Scientist: The starting design is a 63-residue minibinder against SdiA, a LuxR family quorum-sensing regulator from Rhodobacterales.

Target: MRDPIIAWGFSTIGLARWSEIDLPDPFNILGQARDFGMLYGLCVSCGPMKSRTIASATRGDREFTDDEISQFSDLISRLHEFTEPPRSLTEAQIEALRCIAEGDRHAAAAARLNISESALKARLTAARTALLARTTAEAIQRARDYRLL

Starting design: FPFERPERLKPGFVWIYIRFFGDGPVAVQIPADLTLLRELRELFERVRRRASEEFRRWLRLFQ

Backbone model:
């Protein structure tokens, strides 16, 4: 890994200023950043290894205040929670999404699964909630992106 | 981070770089104003989707 900020982010969960990172920088990545006006920075790492979010903010005029660091960390944590893939959907949720993805209307999907239409709607709503999707079509696309379908 | 998409930092701006699972990274320069960070937080609270089309458009306003 050439970038010490990325290396830090995969080795550490938390928040640090760039000046606090105690990892080798053999390619002088931080020195090159200074040449581009990036003099003061911070980084945040959160989430499990398989779904890690790593973020950095940098400015050229001064160090970030403690309040600014806290606000950035809160923002990144919320974005991570929004974007972290679900561990799984229940089999019932997967079945419901698959029926709709294959072109079934609600009545046909409910009949195929031998459940009521209200039960089908509840499964689709739960799947949308788990995938943070506004529509069933969006939920289907996200489920495919995450390899749940 | 900055060297995959090298770009000079504008005076008075903050460069923000975020590497999410499942999407390519997001990089943006925004004015260095605490109010704007608060506004980003409030927008996220209203839009609860990763890399949503609306959120991406909102981020582009600060480029």
């Amino acid at each position: 890994m050439r970038d010490p900020i990325i290396a830090w982010g995969f080795s550490t969960i938390g928040l640090a200023r760039w000046s606090e990172i105690d990892l080798p920088d053999p390619f002088n990545i931080l020195g090159q950043a200074r040449d581009f006006g990036m003099l003061y920075g911070l980084c945040v790492s959160c989430g499990p290894m398989k779904s890690r979010t790593i973020a950095s903010a940098t400015r050229g005029d001064r160090e970030f205040t403690d309040d600014e660091i806290s606000q950035f960390s809160d923002l990144i944590s919320r974005l991570h929670e929004f974007t972290e893939p679900p561990r799984s959907l229940t089999e019932a949720q997967i079945e419901a999404l698959r029926c709709i993805a294959e072109g079934d209307r609600h009545a046909a999907a409910a009949a195929r699964l031998n459940i009521s239409e209200s039960a089908l709607k509840a499964r689709l709503t739960a799947a949308r909630t788990a995938l943070l999707a506004r529509t069933t079509a969006e939920a289907i696309q996200r489920a495919r992106d995450y390899r749940l379908l | 981070f900055p060297f995959e998409r090298p770009e000079r930092l504008k005076p008075g701006f903050v460069w923000i770089y975020i590497r999410f699972f499942g999407d390519g990274p997001v990089a943006v320069q925004i004015p260095a104003d605490l109010t704007l960070l608060r506004e980003l937080r409030e927008l996220f609270e209203r839009v609860r989707r990763r890399a949503s089309e609306e959120f991406r458009r909102w981020l582009r306003l600060f480029q």

How does it sit?

Colleague: The structures and the binding outcomes all come from prediction, not lab measurement. The binder's first strand pairs backbone to backbone with target I54, S56 and T58. Its N-terminal loop lies over target I29, F36 and M38, and its first helix rests on target L75, L79 and F82.

Scientist: Do W15R, F21N, E54P and F55L together make a gain-of-affinity mutant?

Colleague: Yes, predicted affinity improves, so this becomes the running best. On the strand, R15 keeps the tryptophan's contacts. Loop residue F21 lay against target K50 and S51, whereas N21 hydrogen-bonds to the backbone of K50 and R52, which may suit this polar edge. In the second helix, L55 newly reaches target L79 and T83, while position 54 still makes no lasting contact. No single change can take the credit.

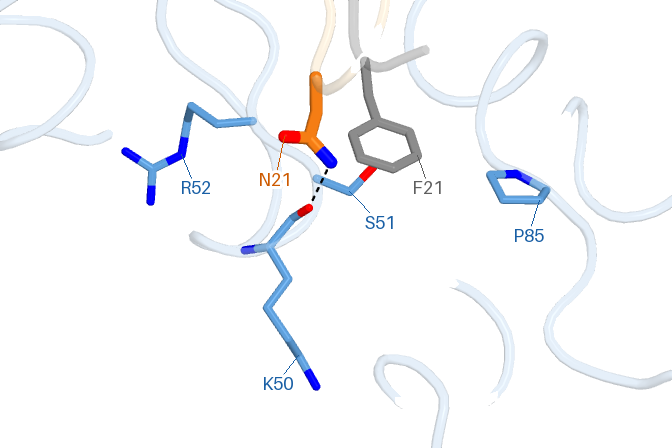
F21N beside target K50, S51, R52 and P85, with the old side chain gray, the new one orange and target residues blue. These views use one predicted model apiece and draw its polar contacts as dashes; the text counts only contacts that most of the models share.

Scientist: Would P6A outcompete the running best?

Colleague: No, it is predicted to lose. Both residues only graze target F36, so the contacts explain little. Proline's rigidity may help shape the N-terminal loop.

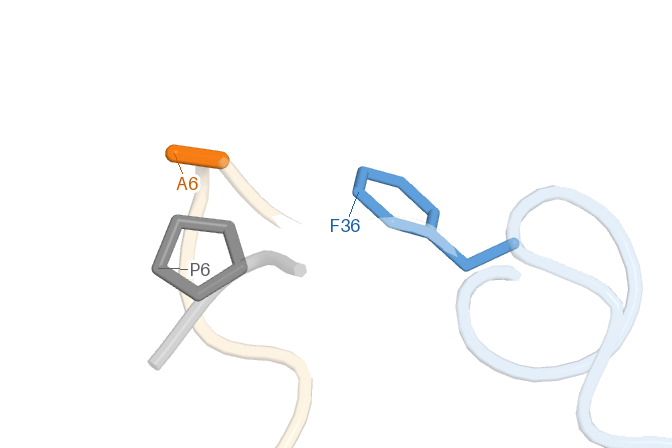
P6A beside target F36.

Scientist: Do P2L, L36F and L40P push affinity up or down?

Colleague: Up, in the prediction, and all three carry forward. Loop residue P2 touched target A33; leucine also covers Q32, F36 and M38. The binder's own position 36, a loop site previously out of contact, now meets target F72 and L75. In the first helix, P40 sits more firmly on that L75. Fuller coverage of both greasy patches probably helps.

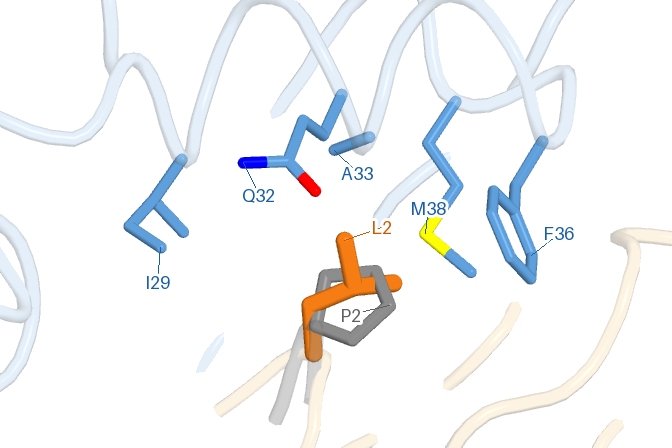
P2L among target I29, Q32, A33, F36 and M38.

Scientist: After L9D, F36Y, P40K and L43I, does it bind more or less avidly?

Colleague: Far less, the prediction suggests, with no reliable placement on the target. Loop residue L9 lay on target G37, M38 and R59, and the other three on target L75. Burying new charges at 9 and 40 could be costly.

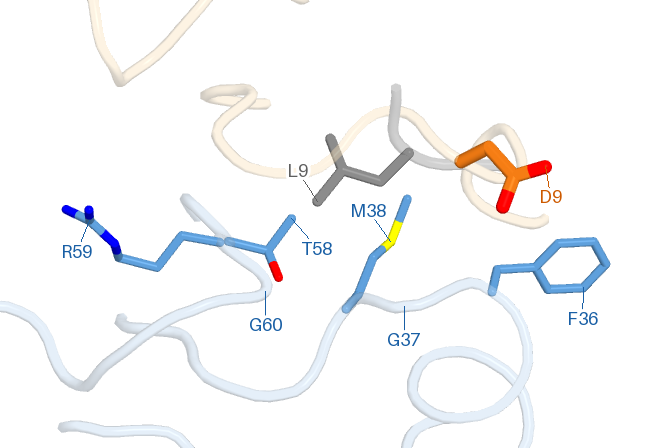
L9D with target F36, G37, M38 and R59.

Scientist: Is I16V with A32V a gain-of-affinity pair?

Colleague: No, it reduces predicted affinity. Strand position 16 still meets target F72, and loop position 32 still skims target R59. Binder F1 and L2 lose some packing, but the contacts don't show why.

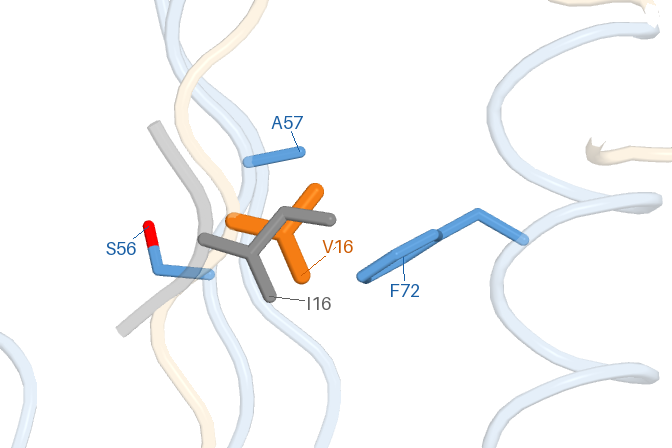
I16V near target S56, A57 and F72.

Scientist: Would F3Y with L61Y outcompete the running best?

Colleague: Plausibly not; they are predicted to be evenly matched, so the running best stays. Loop position 3 leaves target I29 and Q32, and second-helix position 61 leaves target L132. Those contacts seem dispensable, perhaps because binder F1 and L2 find new ones.

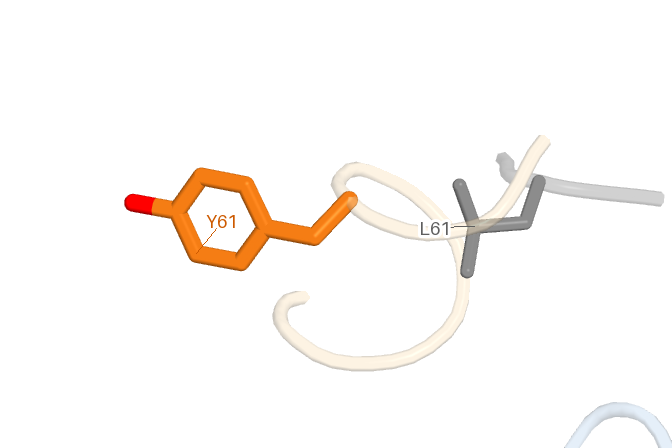
L61Y, with the old binder laid onto the new pose and no target residue near enough to draw.

Scientist: I'd welcome your opinion on whether R8F, I16Q and L34E push affinity up or down.

Colleague: Far down, as modelled, and no convincing complex emerges. Loop residue R8 hydrogen-bonded to the backbone of target D35, which a phenylalanine side chain cannot do. Glutamine puts a polar group where I16 met target F72, and loop residue E34 could repel target E68, which the leucine rested on.

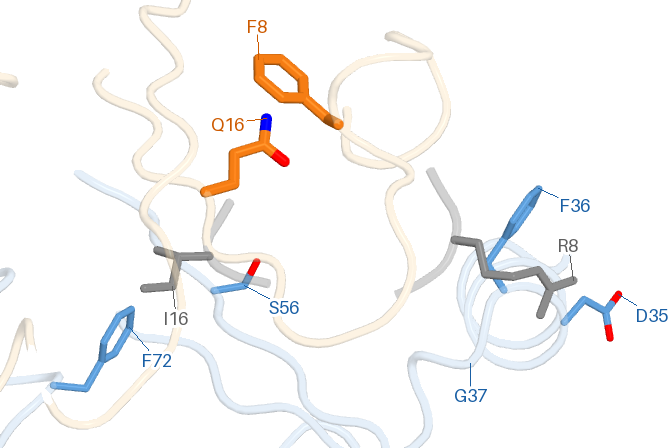
I16Q and R8F with target D35, F36 and F72.

Scientist: With F1R, L37I and L61I, is binding more or less avid?

Colleague: Much less, by prediction; the binder's position becomes uncertain. F1 nestled among target I5, W18, I29 and L30, probably poor company for arginine. Isoleucine's branching may also fit badly where loop residue L37 met target E68, Q71 and F72. L61 touched only target L132.

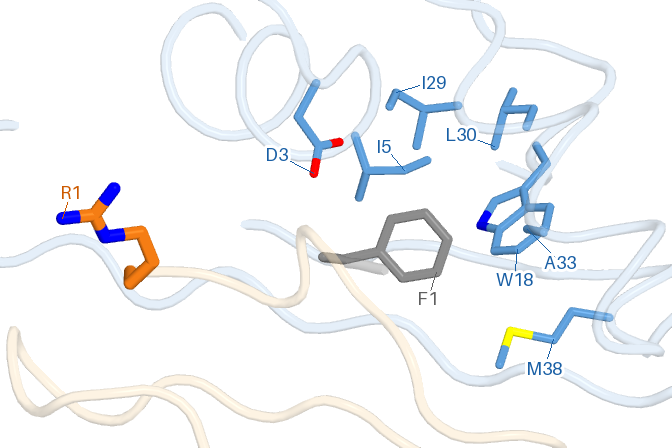
F1R, laid onto the earlier design's pose, near target I5, W18, I29 and L30.

Scientist: Do L9Y, F13E, F36V and R38T amount to a gain in affinity?

Colleague: No, predicted affinity falls steeply. Y9 bonds to the backbone of target G60 but loses the leucine's backbone bond to target F36. V36 seems too short, losing target F72 and only brushing L75. Strand position 13 and loop position 38 remain marginal.

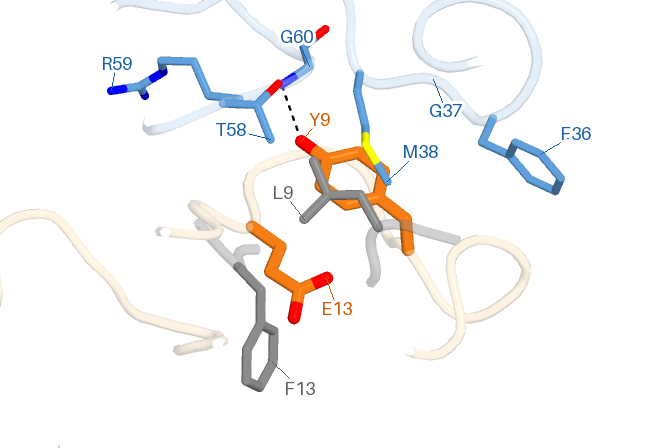
L9Y and F13E near target F36, M38, R59 and G60.

Scientist: Would the I18F, L59F mutant outcompete the running best?

Colleague: No, it is expected to lose. On the strand, F18 keeps target A55 and I76 and adds L79. In the second helix, F59 turns glancing contact into packing on target L79 and T83. Binder F1 shifts, though, so the extra bulk may disturb the fit elsewhere.

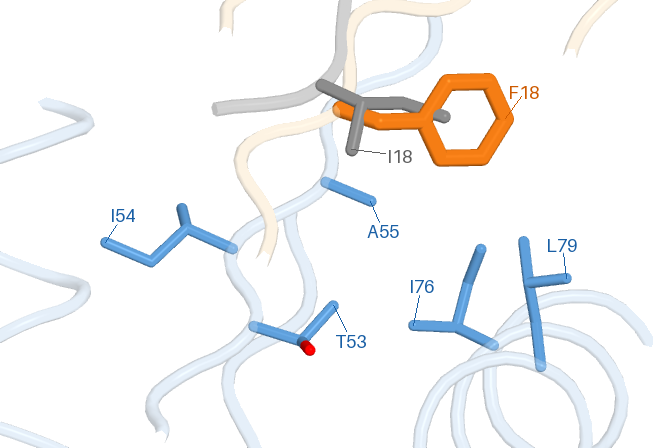
I18F with target A55, I76 and L79.

Scientist: Which way do R15W, N21F and L34F push affinity?

Colleague: Sharply down, in the prediction. W15 adds packing on target T58 and F34 on target F64, but F21 trades its hydrogen bonds to target K50 and R52 for packing alone. That loss may matter, though it isn't isolated here.

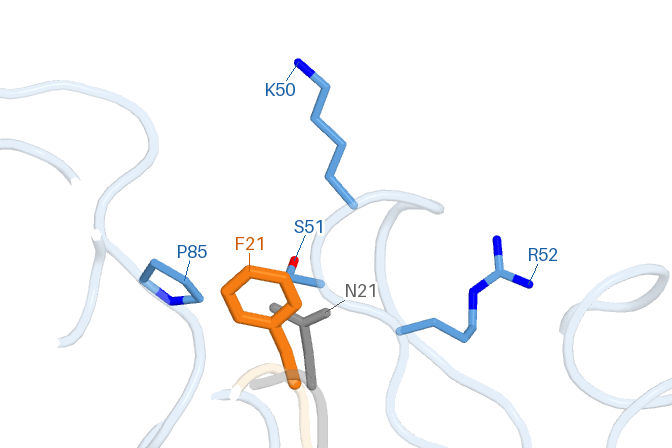
N21F beside target K50, S51, R52 and P85.

Scientist: After L2Q, L9M and I16R, does it bind more or less avidly?

Colleague: Far less avidly, the modelling suggests, with no trustworthy arrangement. L2 and L9 both lay on target M38, and I16 on target F72. Glutamine and especially arginine probably suit these oily sites poorly.

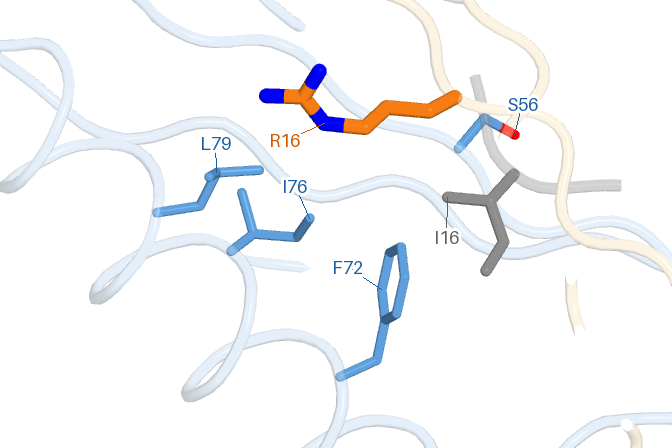
I16R, laid onto the earlier design's pose, near target F72, I76 and L79.

Scientist: Is F44V a gain-of-affinity substitution?

Colleague: Yes, predicted affinity improves, making this the running best. In the first helix, F44 rested on target L75 and L79, whereas valine just brushes L79. Binder F62 now reaches that leucine, so the smaller side chain may make room for the C-terminus.

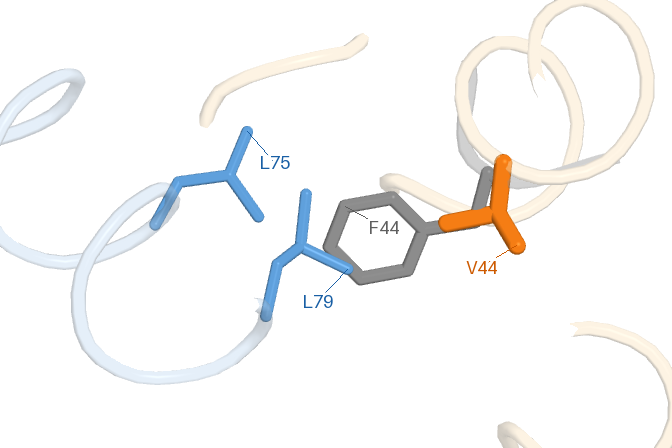
F44V beside target L75 and L79.

Scientist: Would W58I with F62W outcompete the running best?

Colleague: Yes, it is predicted to, and both changes are kept. Second-helix position 58 moves from target T83 and P85 to F82 and D145, keeping Y146. The larger ring of W62 adds target R78 to L79 and F82, and binder R57 gains target D145. This end of the binder may now seat more snugly.

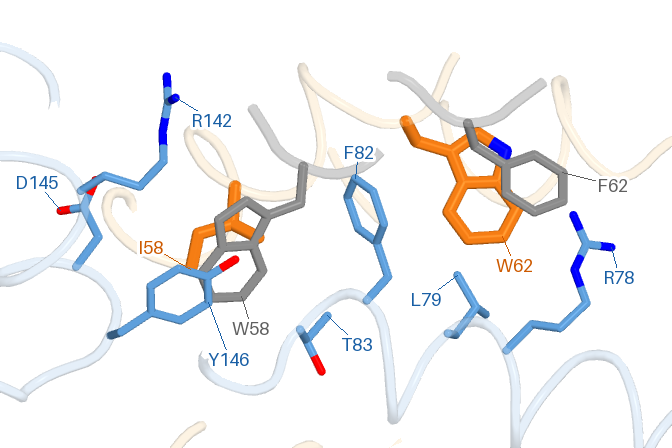
W58I and F62W with target R78, L79, F82, D145 and Y146.

Scientist: Do E7M, R15M, G22A and L37H send affinity up or down?

Colleague: A long way down, as computed, and the binder shifts. M15 loses the backbone bond to target T58. H37, more polar than leucine, leaves target E68 and F72 and only skims Q71. Either could loosen the fit. Loop positions 7 and 22 had little contact to lose.

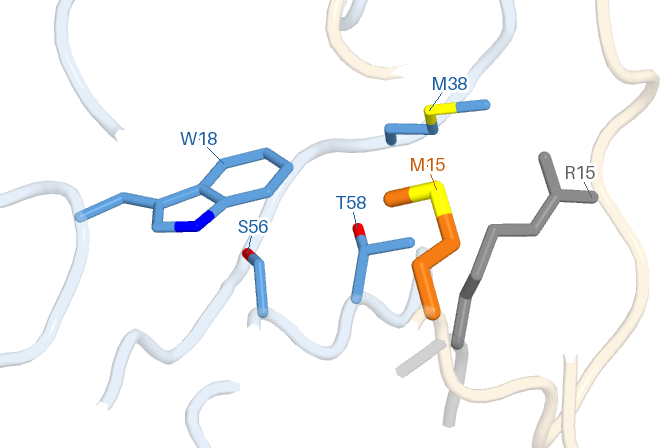
R15M, with the old binder laid onto the new pose, near target M38, S56 and T58.

Scientist: After R15S, L37R and L43M, is binding more or less avid?

Colleague: Predicted binding is much weaker, again with a displaced binder. S15 pairs with target S56 instead of T58, suggesting the strand has slipped, and R37 loses target E68 and F72. Firmer packing of first-helix M43 on target L75 doesn't make up for it.

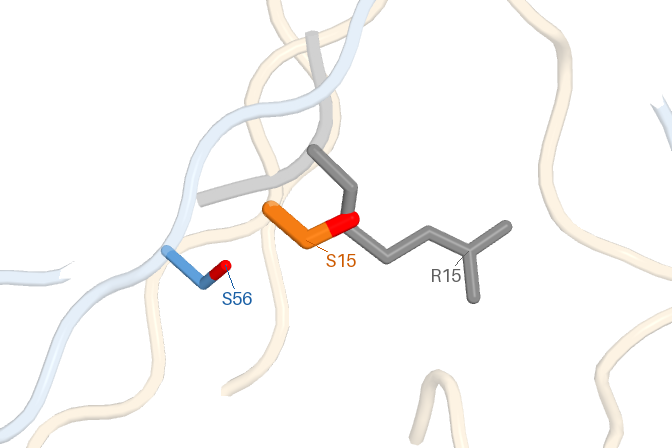
R15S near target S56, with the old binder laid onto the new pose.

Scientist: Is F3T, F20N and P40F a gain-of-affinity combination?

Colleague: No, it greatly reduces predicted affinity. Loop residue F20 lay on target T83; asparagine instead hydrogen-bonds to T53 and T83. F40 spreads beyond target L75 to F72 and I76, while T3 grazes target I29. Binder I18 loses target A55, perhaps through crowding, but the contacts leave the cause unclear.

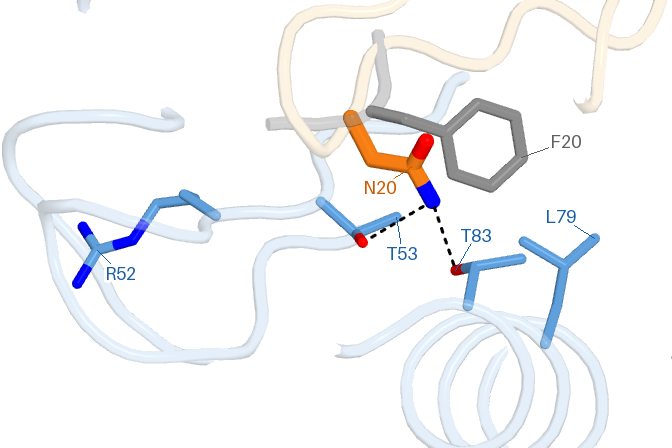
F20N with target T53, L79 and T83.

Scientist: Would F1Q, L9V and L43K together outcompete the running best?

Colleague: No, the mutant is predicted to lose badly, with no dependable binding position. Glutamine removes the ring lying on target S56, valine shortens the side chain on target M38, and lysine brings a charge near target L75. Any of these could contribute.

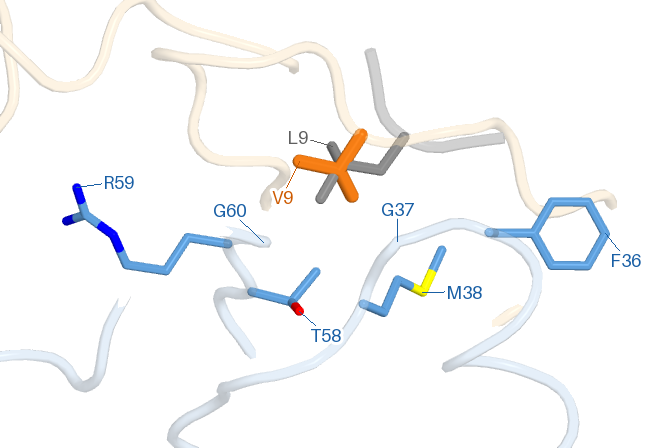
L9V near target F36, G37, M38 and R59.

Scientist: And do F1Q, R8N, L34K and Q63W move affinity up or down?

Colleague: Down by a wide margin, in the prediction. The binder shifts, and position 1 loses target D3 and S56, position 8 target D35 and F36, and position 34 target E68, despite lysine's opposite charge. Terminal position 63 stays out of contact. Several anchors seem to go at once.

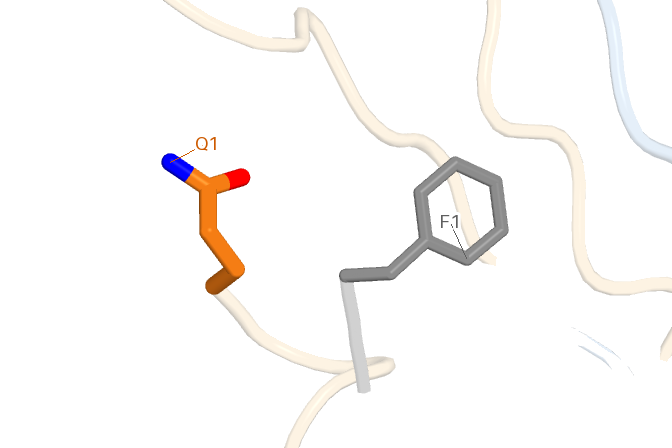
F1Q, with the old binder laid onto the new pose and no target residue within drawing range.

Scientist: Which design is best overall?

Colleague: The one reached with W58I and F62W, which also carries P2L, W15R, F21N, L36F, L40P, F44V, E54P and F55L. Its interface is confidently modelled, and its predicted binding is far better than the starting design's.

Final design: FLFERPERLKPGFVRIYIRFNGDGPVAVQIPADLTFLREPRELVERVRRRASEPLRRILRLWQ

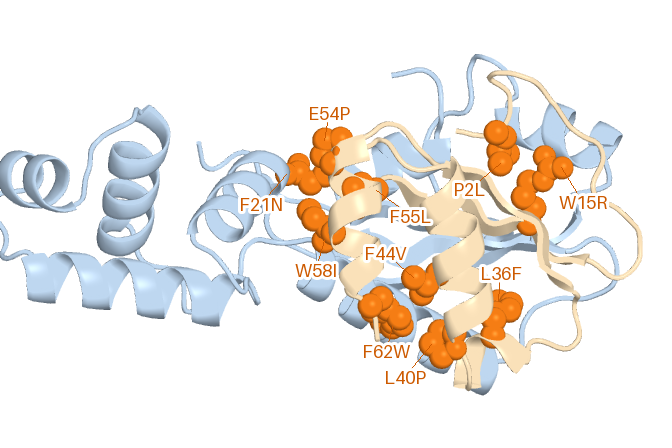
The final complex, with the target pale blue, the binder pale orange and side chains that differ from the start as orange spheres.

Scientist: So what does this target want from a binder?

Colleague: The predictions favor a strand paired with target I54, S56 and T58, extended by hydrogen bonds from binder N21, with nonpolar packing on either side. On one side, binder F1, L2, P6 and L9 cover the surface around target I29, F36 and M38, and R8 bonds to the backbone of target D35. On the other, binder I16, I18, F36, L37 and P40 cover target F72, L75 and I76. A small residue at binder position 44 is favored, as are I58 and W62 together around target F82. Salt bridges join binder D23 to target R147 and binder R57 to target D145.

They disfavor polar or charged residues at binder positions 1, 9, 16 and 37, though that evidence comes from combined changes, and they disfavor alanine at 6. Avoid adding bulk merely to gain contacts, since several such mutants are predicted to bind more weakly.